Mutating an antibody Fv against the ribosome-associated translation inhibitor RaiA

The site on RaiA from a Gemmatimonadota bacterium poses a problem of mixed chemistry. Acidic and basic side chains alternate along a helical face, flanked by polar loops and a C-terminal tail bearing phenylalanine and proline. A binder has to accommodate both signs of charge while covering the nonpolar surface among them. Every structure and every statement about binding here came from computational prediction, not measurement.

Target sequence: MKVEIVARHCELDDALREKAESIVDRWPRYDSSASHARLAFDVQGSSHTVDAQVWRDRHEPVAAKGEGGDFRAALDEVDERIRRILRKDKQKRSKHQTEPADFPG

Starting Fv: VH: QVQLLESGAVLARPGTSVKISCKASGFNFTWWIMHWVKQRPGQGLEWIGGNDPEDGETMYDPKFQGRVTITADTSTSTVFMELSSLRSEDTAVYYCARSKQGGLAYWGQGTLVTVSS VL: DIQMTQSPSSLSASVGDRVTITCKASQDIENQLSWYQQKPEKAPKSLIYYAYYLEDGVPSRFSGSGSGTDYTLTISSLQPEDFATYYCLQYYGNPLTFGGGTKVEIK

This is the structural model for those sequences.
């Protein structure tokens, strides 16, 4: 899955960027139609946020926000929320269609 | 720099087992899925299975079911493949590969396993 | 299992030619297809993921297209270094499956 990473009012070290990429790489396991994502990192005072948008083939984009005392916490929260949304939406679709394999990619 | 360094060539007898390794460097090992791919001499590529080192989840091609075990050691950043009950058709080069964006972006140099009767 | 039918199995072309290689999946794989280049006695090199995104450092003469079950790798102007075998891989479902390969020979 293609990922665009944007940093606002901050700079991302290599380790954080790698973690973000690895998280996004796993999202198609929950919905194989996921094609690309944009992660926007921002910090205001001590509040760190990550906004995620995920585009999907022939389906509405999904979005979620994570917040924490550092970017790793914010990123982990956005990952959990995106995984939940993707799983829930796929389950709704599968009641009307044959499902793809559970472990794509 | 991402590097995948595989163990050396192996000569084995039919009916025995072999365990080969792939040592990873240049990235956070537990964050990426690791795969094994087979290529017989002069033939195409065949996926064997994958392992997620973060939680130990594995998947195998059913063709290798019961004969292959993929494991990882996070303390050494190494993924392993053990193939048992070796046959002549198991003579091949075995590649490890790391996922990126669903595909297999990074590849080891390959390990030749020769099964001679 | 999802079958990947790759064609042709081999071809010969001249430097500067446009080369087209196809992969057909036995079901809709929703663009979850990657392309690889392999030279003799070398590991495969990733060229394209998600049917049409170029990997970093891959020359722009390589492009991918297609959707559903039918996918194409195009080399717009064949170069001497493009002499290799090319494979597609579907990663929509397990097991992951490769196409049979296309050997590109330069005349």
């Amino acid at each position: 899955m293609k990922v665009e990473i944007v940093a606002r009012h901050c700079e991302l070290d290599d380790a954080l960027r790698e973690k973000a990429e690895s998280i996004v790489d796993r999202w198609p396991r929950y919905d194989s139609s996921a094609s690309h994502a944009r992660l926007a990192f921002d910090v205001q005072g001590s509040s760190h946020t990550v906004d995620a948008q995920v585009w999907r083939d022939r389906h509405e984009p999904v979005a979620a926000k994570g917040e924490g005392g550092d970017f790793r916490a914010a990123l982990d929260e956005v990952d959990e929320r995106i995984r939940r949304i993707l799983r829930k939406d796929k389950q709704k679709r599968s009641k009307h269609q044959t499902e793809p394999a559970d472990f794509p990619g | 720099q991402v590097q995948l360094l595989e163990s050396g060539a192996v000569l084995a007898r039919p009916g025995t087992s072999v365990k080969i390794s792939c040592k990873a460097s240049g990235f956070n090992f537990t964050w990426w899925i690791m795969h094994w791919v087979k290529q017989r001499p002069g033939q195409g590529l065949e996926w064997i299975g994958g392992n997620d080192p973060e939680d130990g989840e594995t998947m195998y091609d059913p063709k290798f079911q019961g004969r292959v075990t993929i494991t990882a050691d996070t303390s050494t950043s190494t993924v392993f493949m053990e193939l048992s009950s070796l046959r002549s058709e198991d003579t091949a080069v075995y590649y490890c590969a790391r996922s990126k964006q669903g595909g297999l972006a990074y590849w080891g140099q390959g390990t030749l396993v020769t099964v001679s009767s | 299992d999802i079958q990947m039918t790759q064609s042709p199995s081999s071809l010969s072309a001249s430097v500067g030619d446009r080369v087209t290689i196809t992969c057909k999946a036995s079901q809709d794989i929703e663009n979850q297809l990657s392309w690889y280049q392999q030279k003799p006695e070398k590991a495969p090199k990733s060229l394209i993921y998600y049917a049409y995104y170029l990997e970093d450092g891959v020359p722009s003469r390589f492009s991918g297209s297609g959707s559903g079950t039918d996918y194409t790798l195009t080399i717009s102007s064949l170069q001497p270094e493009d002499f290799a075998t090319y494979y597609c891989l579907q990663y929509y479902g397990n097991p992951l499956t490769f196409g049979g390969g296309t050997k590109v020979e330069i005349k």

Numbering is sequential along each chain. Antibody residues are marked VH or VL, and unmarked residues belong to RaiA. In the starting model, VH Trp31 and VH Trp32 lay along the helix from Ala15 to Asp25, VH Asp52 paired with Arg26 and Arg29, and VL tyrosines rested on Lys2, Ser32 and Ser35. Each variant was built on the current lead, initially this Fv, and compared with it.

The first variant changed VH phenylalanine 27 to tyrosine and VL tyrosine 92 to tryptophan, and computed binding went down. VH Phe27 in CDR-H1 had only grazed Glu18, while VL Tyr92 in CDR-L3 had rested on Ser32. Both replacements added bulk, but without a reliable pose neither could be singled out.

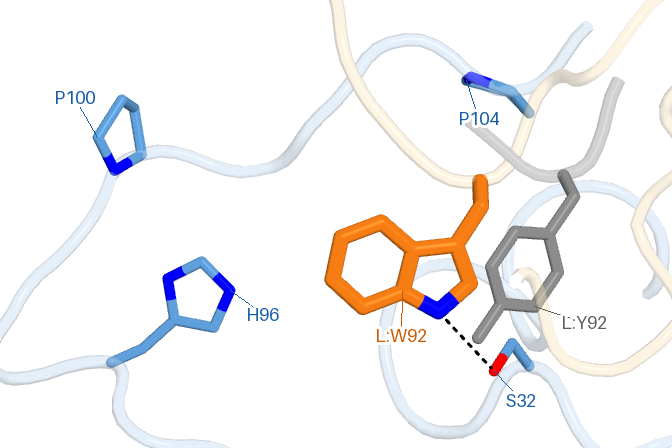
VL tyrosine 92 to tryptophan near Ser32 and Pro104, with the old side chain gray, the new one orange and target residues blue. Each close-up shows one of several predicted models, with close polar atoms joined by dashes; the discussion ignores those that don't recur across predictions.

Mutating VL tyrosine 53 to arginine lowered computed binding sharply. This CDR-L2 tyrosine had lain against Lys2, and the variant could not be placed with confidence. In this setting, trading an aromatic ring for a positive charge beside a lysine may have been unfavorable.

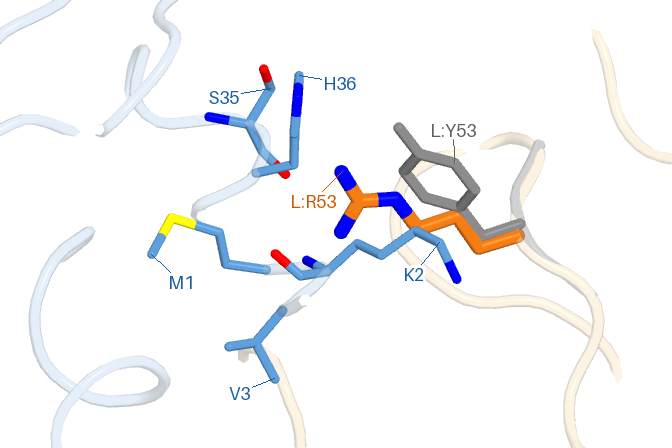
VL tyrosine 53 to arginine near Lys2 and Ser35, with the variant laid onto the earlier pose.

With VL glutamine 32 to leucine and VL tyrosine 92 to phenylalanine, computed binding fell steeply. Both original residues had touched Ser32, and the CDR-L1 glutamine had hydrogen-bonded to its backbone. Leucine cannot make that side-chain bond, although the uncertain pose left the cause open.

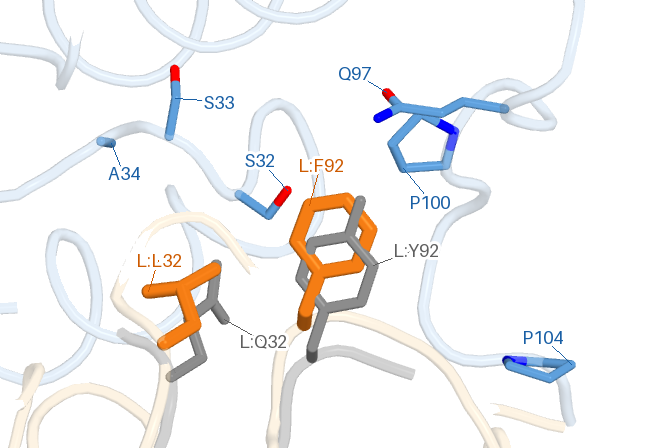
VL glutamine 32 to leucine and VL tyrosine 92 to phenylalanine near Ser32 and Ser33.

Changing VH glutamine 101 to asparagine raised computed binding. The shorter CDR-H3 residue still lay against Met1 and kept its backbone hydrogen bonds to Met1 and Asp25. Elsewhere, VH Ile33 reached Pro104 and VH Glu54 formed a salt bridge with Arg26, so the benefit may have been an indirect adjustment of fit. This variant became the current lead.

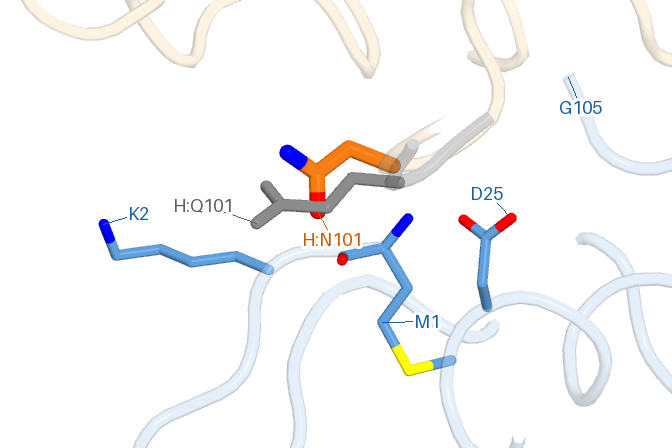
VH glutamine 101 to asparagine beside Met1 and Asp25.

Three VH mutations, threonine 30 to glycine, aspartate 52 to serine and glycine 103 to alanine, left computed binding about level. Serine gave up the CDR-H2 aspartate's salt bridges to Arg26 and Arg29, and the other positions lost a faint touch on Arg26 and a backbone bond to Gly105. VH Asp55 now paired with Arg26 and VH Glu54 with Lys19, suggesting that neighboring acids could compensate. The mutations were not kept.

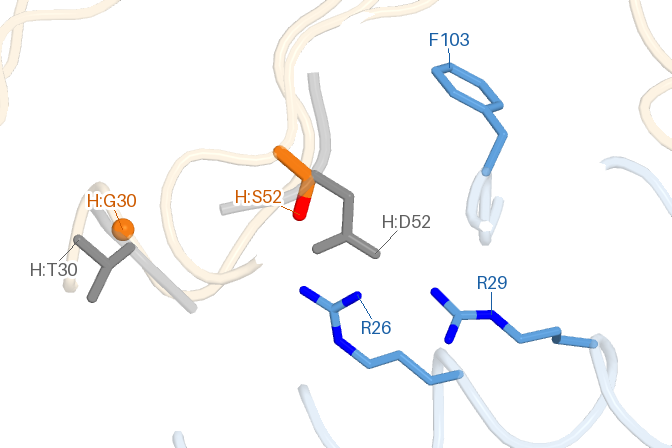
VH aspartate 52 to serine and VH threonine 30 to glycine near Arg26, Arg29 and Phe103.

Computed binding rose sharply with VH isoleucine 33 to proline, VL tyrosine 53 to arginine and VL leucine 96 to phenylalanine. The CDR-H1 proline kept contact with Phe103 but not Pro104. The larger CDR-L3 ring lay against Gly105, where leucine had merely brushed Phe103, and VH Asn101 gained a hydrogen bond to the Met1 backbone. The arginine sat against Lys2 despite their like charges. Since it had been harmful alone, its effect either depended on context or was outweighed, perhaps by better packing around the tail. All three mutations were carried forward.

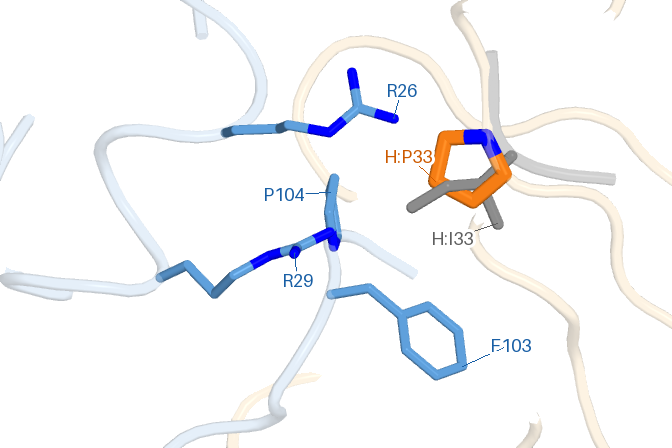
VH isoleucine 33 to proline near Phe103 and Pro104.

VH glycine 102 to leucine, combined with VL asparagine 31 to lysine, sent computed binding up. Where the CDR-H3 glycine had made only glancing contacts, leucine covered Pro28 and Arg29, whose ring and aliphatic stem suit a nonpolar partner. The CDR-L1 lysine found no stable contact, whereas asparagine had grazed Asp57. The pose also shifted, bringing VH Met59 onto Pro104 and VL Tyr50 onto Ser32 and Ser33. Leucine was the likelier contributor, though it was not tested alone, and both mutations entered the current lead.

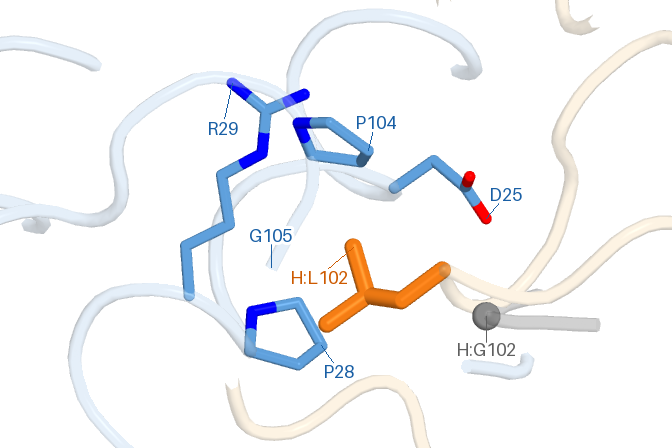
VH glycine 102 to leucine beside Pro28 and Arg29.

A variant carrying VH tryptophan 31 to valine and VH lysine 100 to arginine showed a large drop in computed binding. Valine still touched Glu18 and Lys19 and added Ser22, but no longer reached Ala15. At VH position 100, either side chain only skimmed Asp25. Losing the broad indole surface on the helix was a plausible cause, although VL contacts with Ser33 and Lys2 also disappeared.

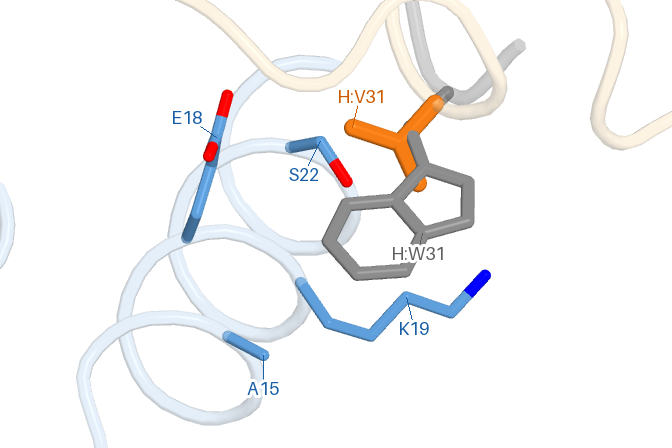
VH tryptophan 31 to valine near Ala15, Glu18, Lys19 and Ser22.

Computed binding went down with VH aspartate 52 to glutamate, VH aspartate 55 to proline and VL aspartate 56 to glycine. Glutamate preserved the salt bridges to Arg26 and Arg29 while moving from Phe103 to Pro104. Proline gave up a bridge to Arg29, glycine gave up one to Lys2, and VH Glu54 parted from Arg83. This combined loss of charge pairing may explain the decline.

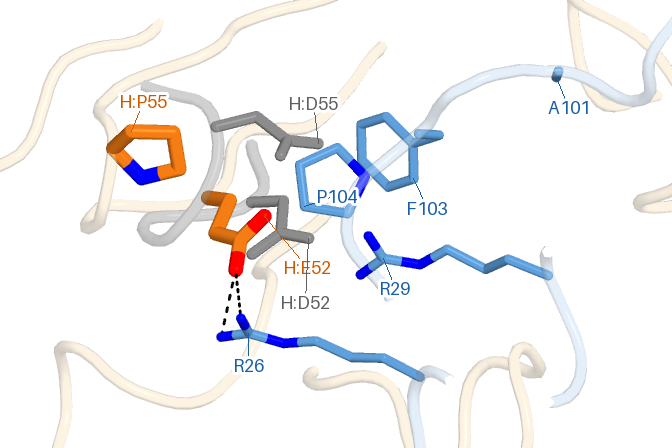
VH aspartate 52 to glutamate and VH aspartate 55 to proline near Arg26 and Arg29.

Pairing VH leucine 102 to phenylalanine with VL phenylalanine 96 to leucine reduced computed binding. The new VH ring extended from Pro28 and Arg29 to Arg26, Pro104 and Gly105. However, the smaller VL residue no longer covered Pro104, and VH Met59 also left it. The wider reach of one ring apparently did not make up for removing the other.

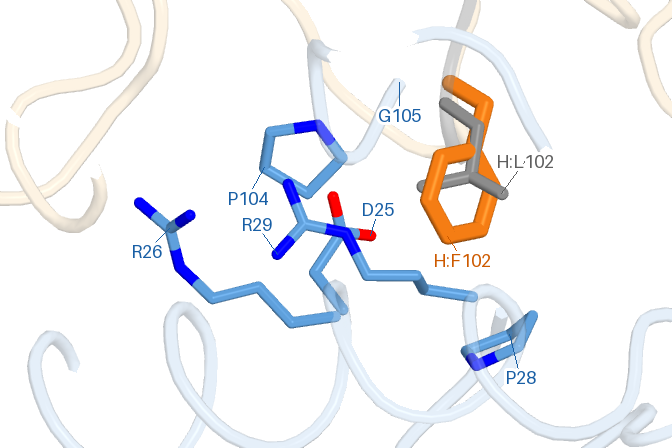
VH leucine 102 to phenylalanine near Pro28, Arg29 and Pro104.

When VH aspartate 52 to tyrosine was combined with VL arginine 53 to tyrosine, computed binding dropped heavily. The VH tyrosine lay against Arg29 but could not form salt bridges. In the current lead, VL Arg53 had paired with Asp57 and hydrogen-bonded to the backbone of Ser33 and Ala34, whereas tyrosine engaged Lys2 and Ser35. The pose moved, and VH Pro33 and VH His35 lost Phe103. Because serine had been tolerated at VH position 52, bulk there or loss of the arginine seemed likelier causes than the missing acid alone.

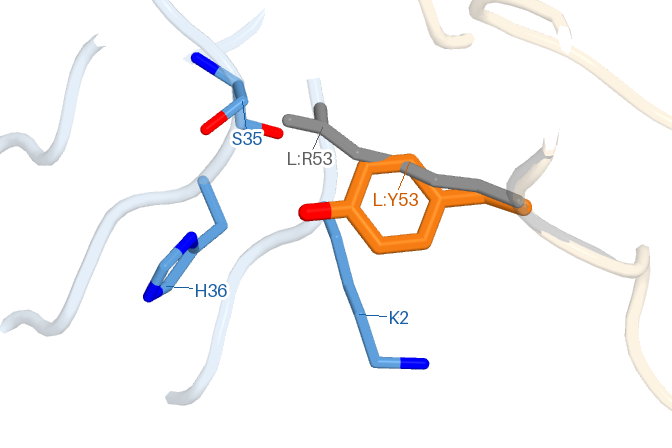
VL arginine 53 to tyrosine near Lys2 and Ser35, with the old binder laid onto the new pose.

VL tyrosine 52 to aspartate and VL leucine 54 to phenylalanine made little difference to computed binding. A hydrogen bond to Asp57 and a faint contact with Lys2 vanished, as did the salt bridge from VL Asp56 to Lys2, while VL Tyr50 gained a bond to the Ser32 backbone. These CDR-L2 contacts appeared replaceable, and the current lead was retained.

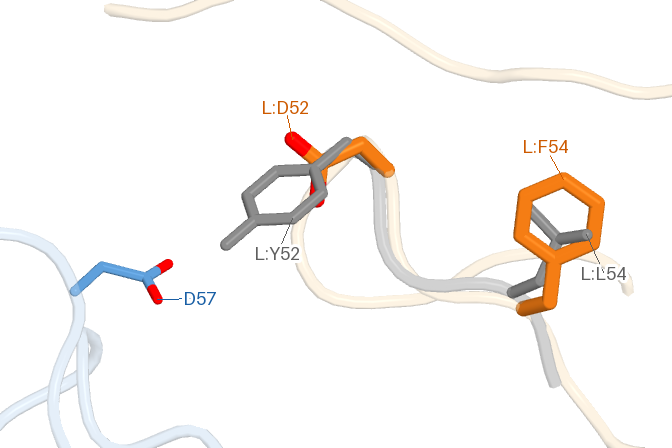
VL tyrosine 52 to aspartate and VL leucine 54 to phenylalanine near Asp57.

Combining VH asparagine 101 to glutamine, VL asparagine 94 to tyrosine and VL phenylalanine 96 to glutamine brought computed binding far down. No dependable pose emerged. The variant reversed an earlier gain, enlarged a CDR-L3 residue beside Asp102 and replaced the ring on Pro104 with a polar amide, any of which could have contributed.

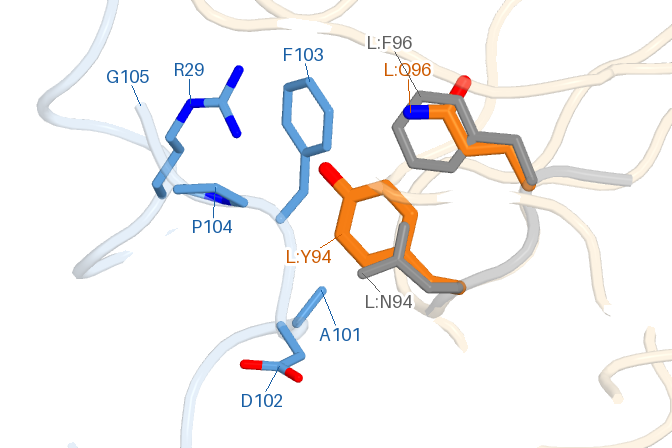
VL asparagine 94 to tyrosine and VL phenylalanine 96 to glutamine near Asp102, Phe103 and Pro104.

For VH asparagine 101 to serine with VL asparagine 94 to aspartate, computed binding fell substantially. Serine preserved the hydrogen bonds to Met1 and Asp25. The aspartate touched Ala101 and bonded to the backbone of Asp102, but brought like charges together. Repulsion may have disturbed the tail, consistent with VH Met59 leaving Pro104, although VH Leu102 also lost Arg29.

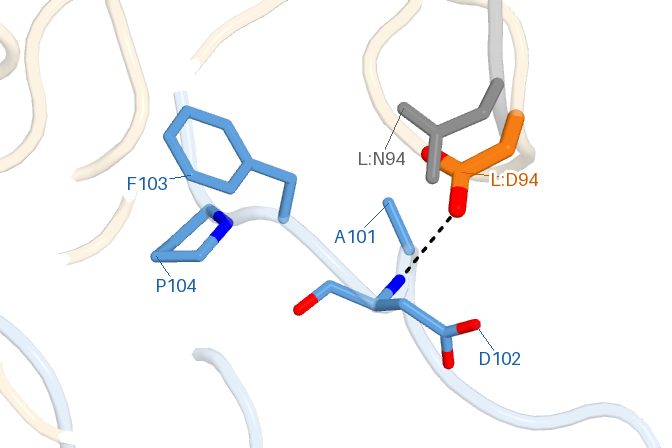
VL asparagine 94 to aspartate near Ala101 and Asp102.

A steep fall in computed binding followed VH aspartate 55 to leucine and VL tyrosine 49 to glutamate. Leucine forfeited the salt bridge to Arg29, and the framework glutamate found no stable partner where tyrosine had brushed Met1 and Lys2. Contacts from VH His35 to Phe103 and VH Glu54 to Arg83 also went. The missing acid fitted the earlier result with proline, but neither variant isolated it.

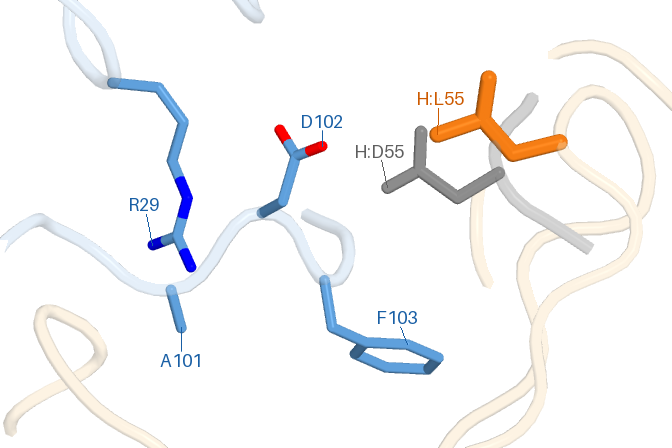
VH aspartate 55 to leucine near Arg29 and Asp102.

VH glycine 50 to alanine and VL tyrosine 50 to proline together drove computed binding down sharply. The glycine had lain just within reach of Phe103, and the tyrosine had covered Ser32 and Ser33. Crowding of the tail or a distorted CDR-L2 were possible causes, but the pose was too uncertain to distinguish them.

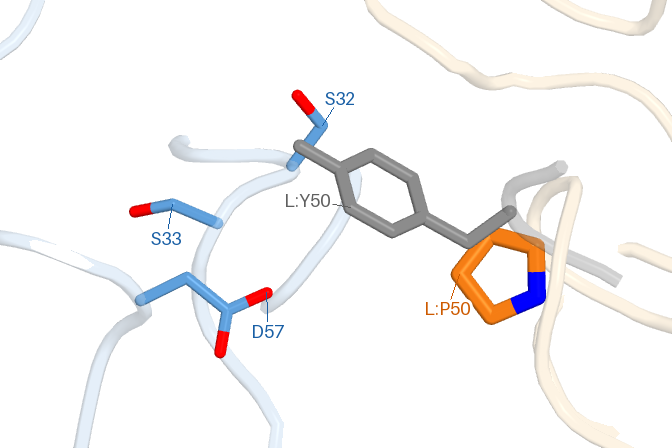
VL tyrosine 50 to proline near Ser32 and Ser33.

On its own, VL arginine 53 to glutamate lowered computed binding. Glutamate paired with Lys2 but gave up Asp57, Ser35 and the backbone bonds to Ser33 and Ala34. VL Lys31 picked up Asp57, while VL Asp56 lost Lys2. In this pose, arginine's long reach and hydrogen-bond donors appeared to be worth more than complementing the lysine.

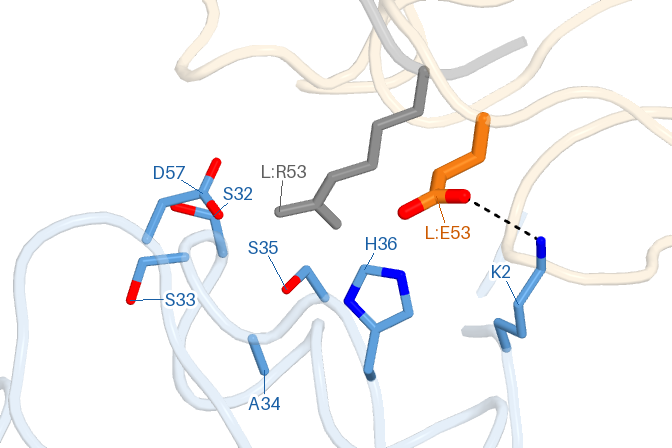
VL arginine 53 to glutamate near Lys2, Ser33, Ala34 and Asp57.

With VH phenylalanine 27 to tyrosine, VL tyrosine 49 to glycine and VL phenylalanine 96 to leucine, computed binding went down a long way. The first two positions had touched RaiA only lightly, and the third had covered Pro104. No reliable pose was obtained, and each position had already been changed in an unfavorable combination, so the loss could not be apportioned.

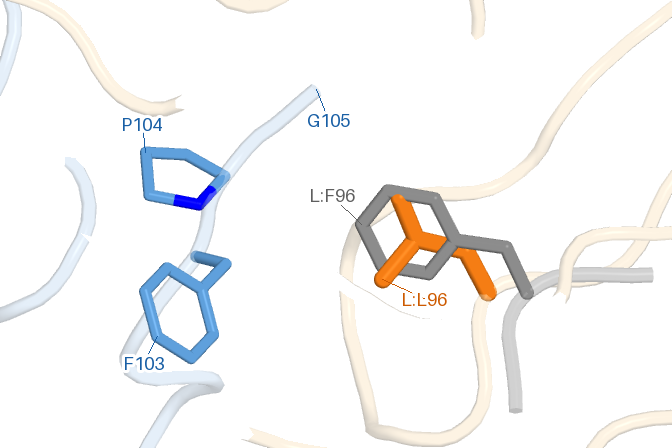
VL phenylalanine 96 to leucine near Phe103, Pro104 and Gly105.

The best design overall carried VH Pro33, VH Asn101, VH Leu102, VL Lys31, VL Arg53 and VL Phe96. Its computed binding was far above that of the starting Fv, and its interface was predicted with confidence.

Final Fv: VH: QVQLLESGAVLARPGTSVKISCKASGFNFTWWPMHWVKQRPGQGLEWIGGNDPEDGETMYDPKFQGRVTITADTSTSTVFMELSSLRSEDTAVYYCARSKNLGLAYWGQGTLVTVSS VL: DIQMTQSPSSLSASVGDRVTITCKASQDIEKQLSWYQQKPEKAPKSLIYYAYRLEDGVPSRFSGSGSGTDYTLTISSLQPEDFATYYCLQYYGNPFTFGGGTKVEIK

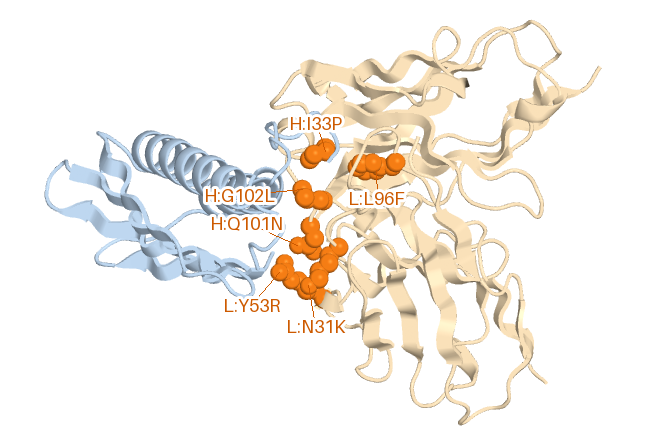
The final complex, with RaiA pale blue, the Fv pale orange and the side chains that differ from the start as orange spheres.

The predictions favored broad aromatic cover of the helix by VH Trp31 and VH Trp32, asparagine over glutamine at VH position 101, and leucine at VH position 102 against Pro28 and Arg29. They favored enclosing Phe103 and Pro104 with VH Pro33, VH His35, VH Trp47, VH Met59 and VL Phe96. Acids at VH positions 52, 54 and 55 met Arg26, Arg29 and Arg83, though serine at VH position 52 was tolerated in one combination. The loop around Ser33 suited VL Tyr50 and VL Arg53, the arginine only once other mutations were present. The predictions argued against an acid at VL position 53 and, less certainly because the mutations came in groups, against shrinking VH Trp31 or VL Phe96, removing the charge of VH Asp55, putting a bulky ring at VH position 52, or placing an acid beside Asp102.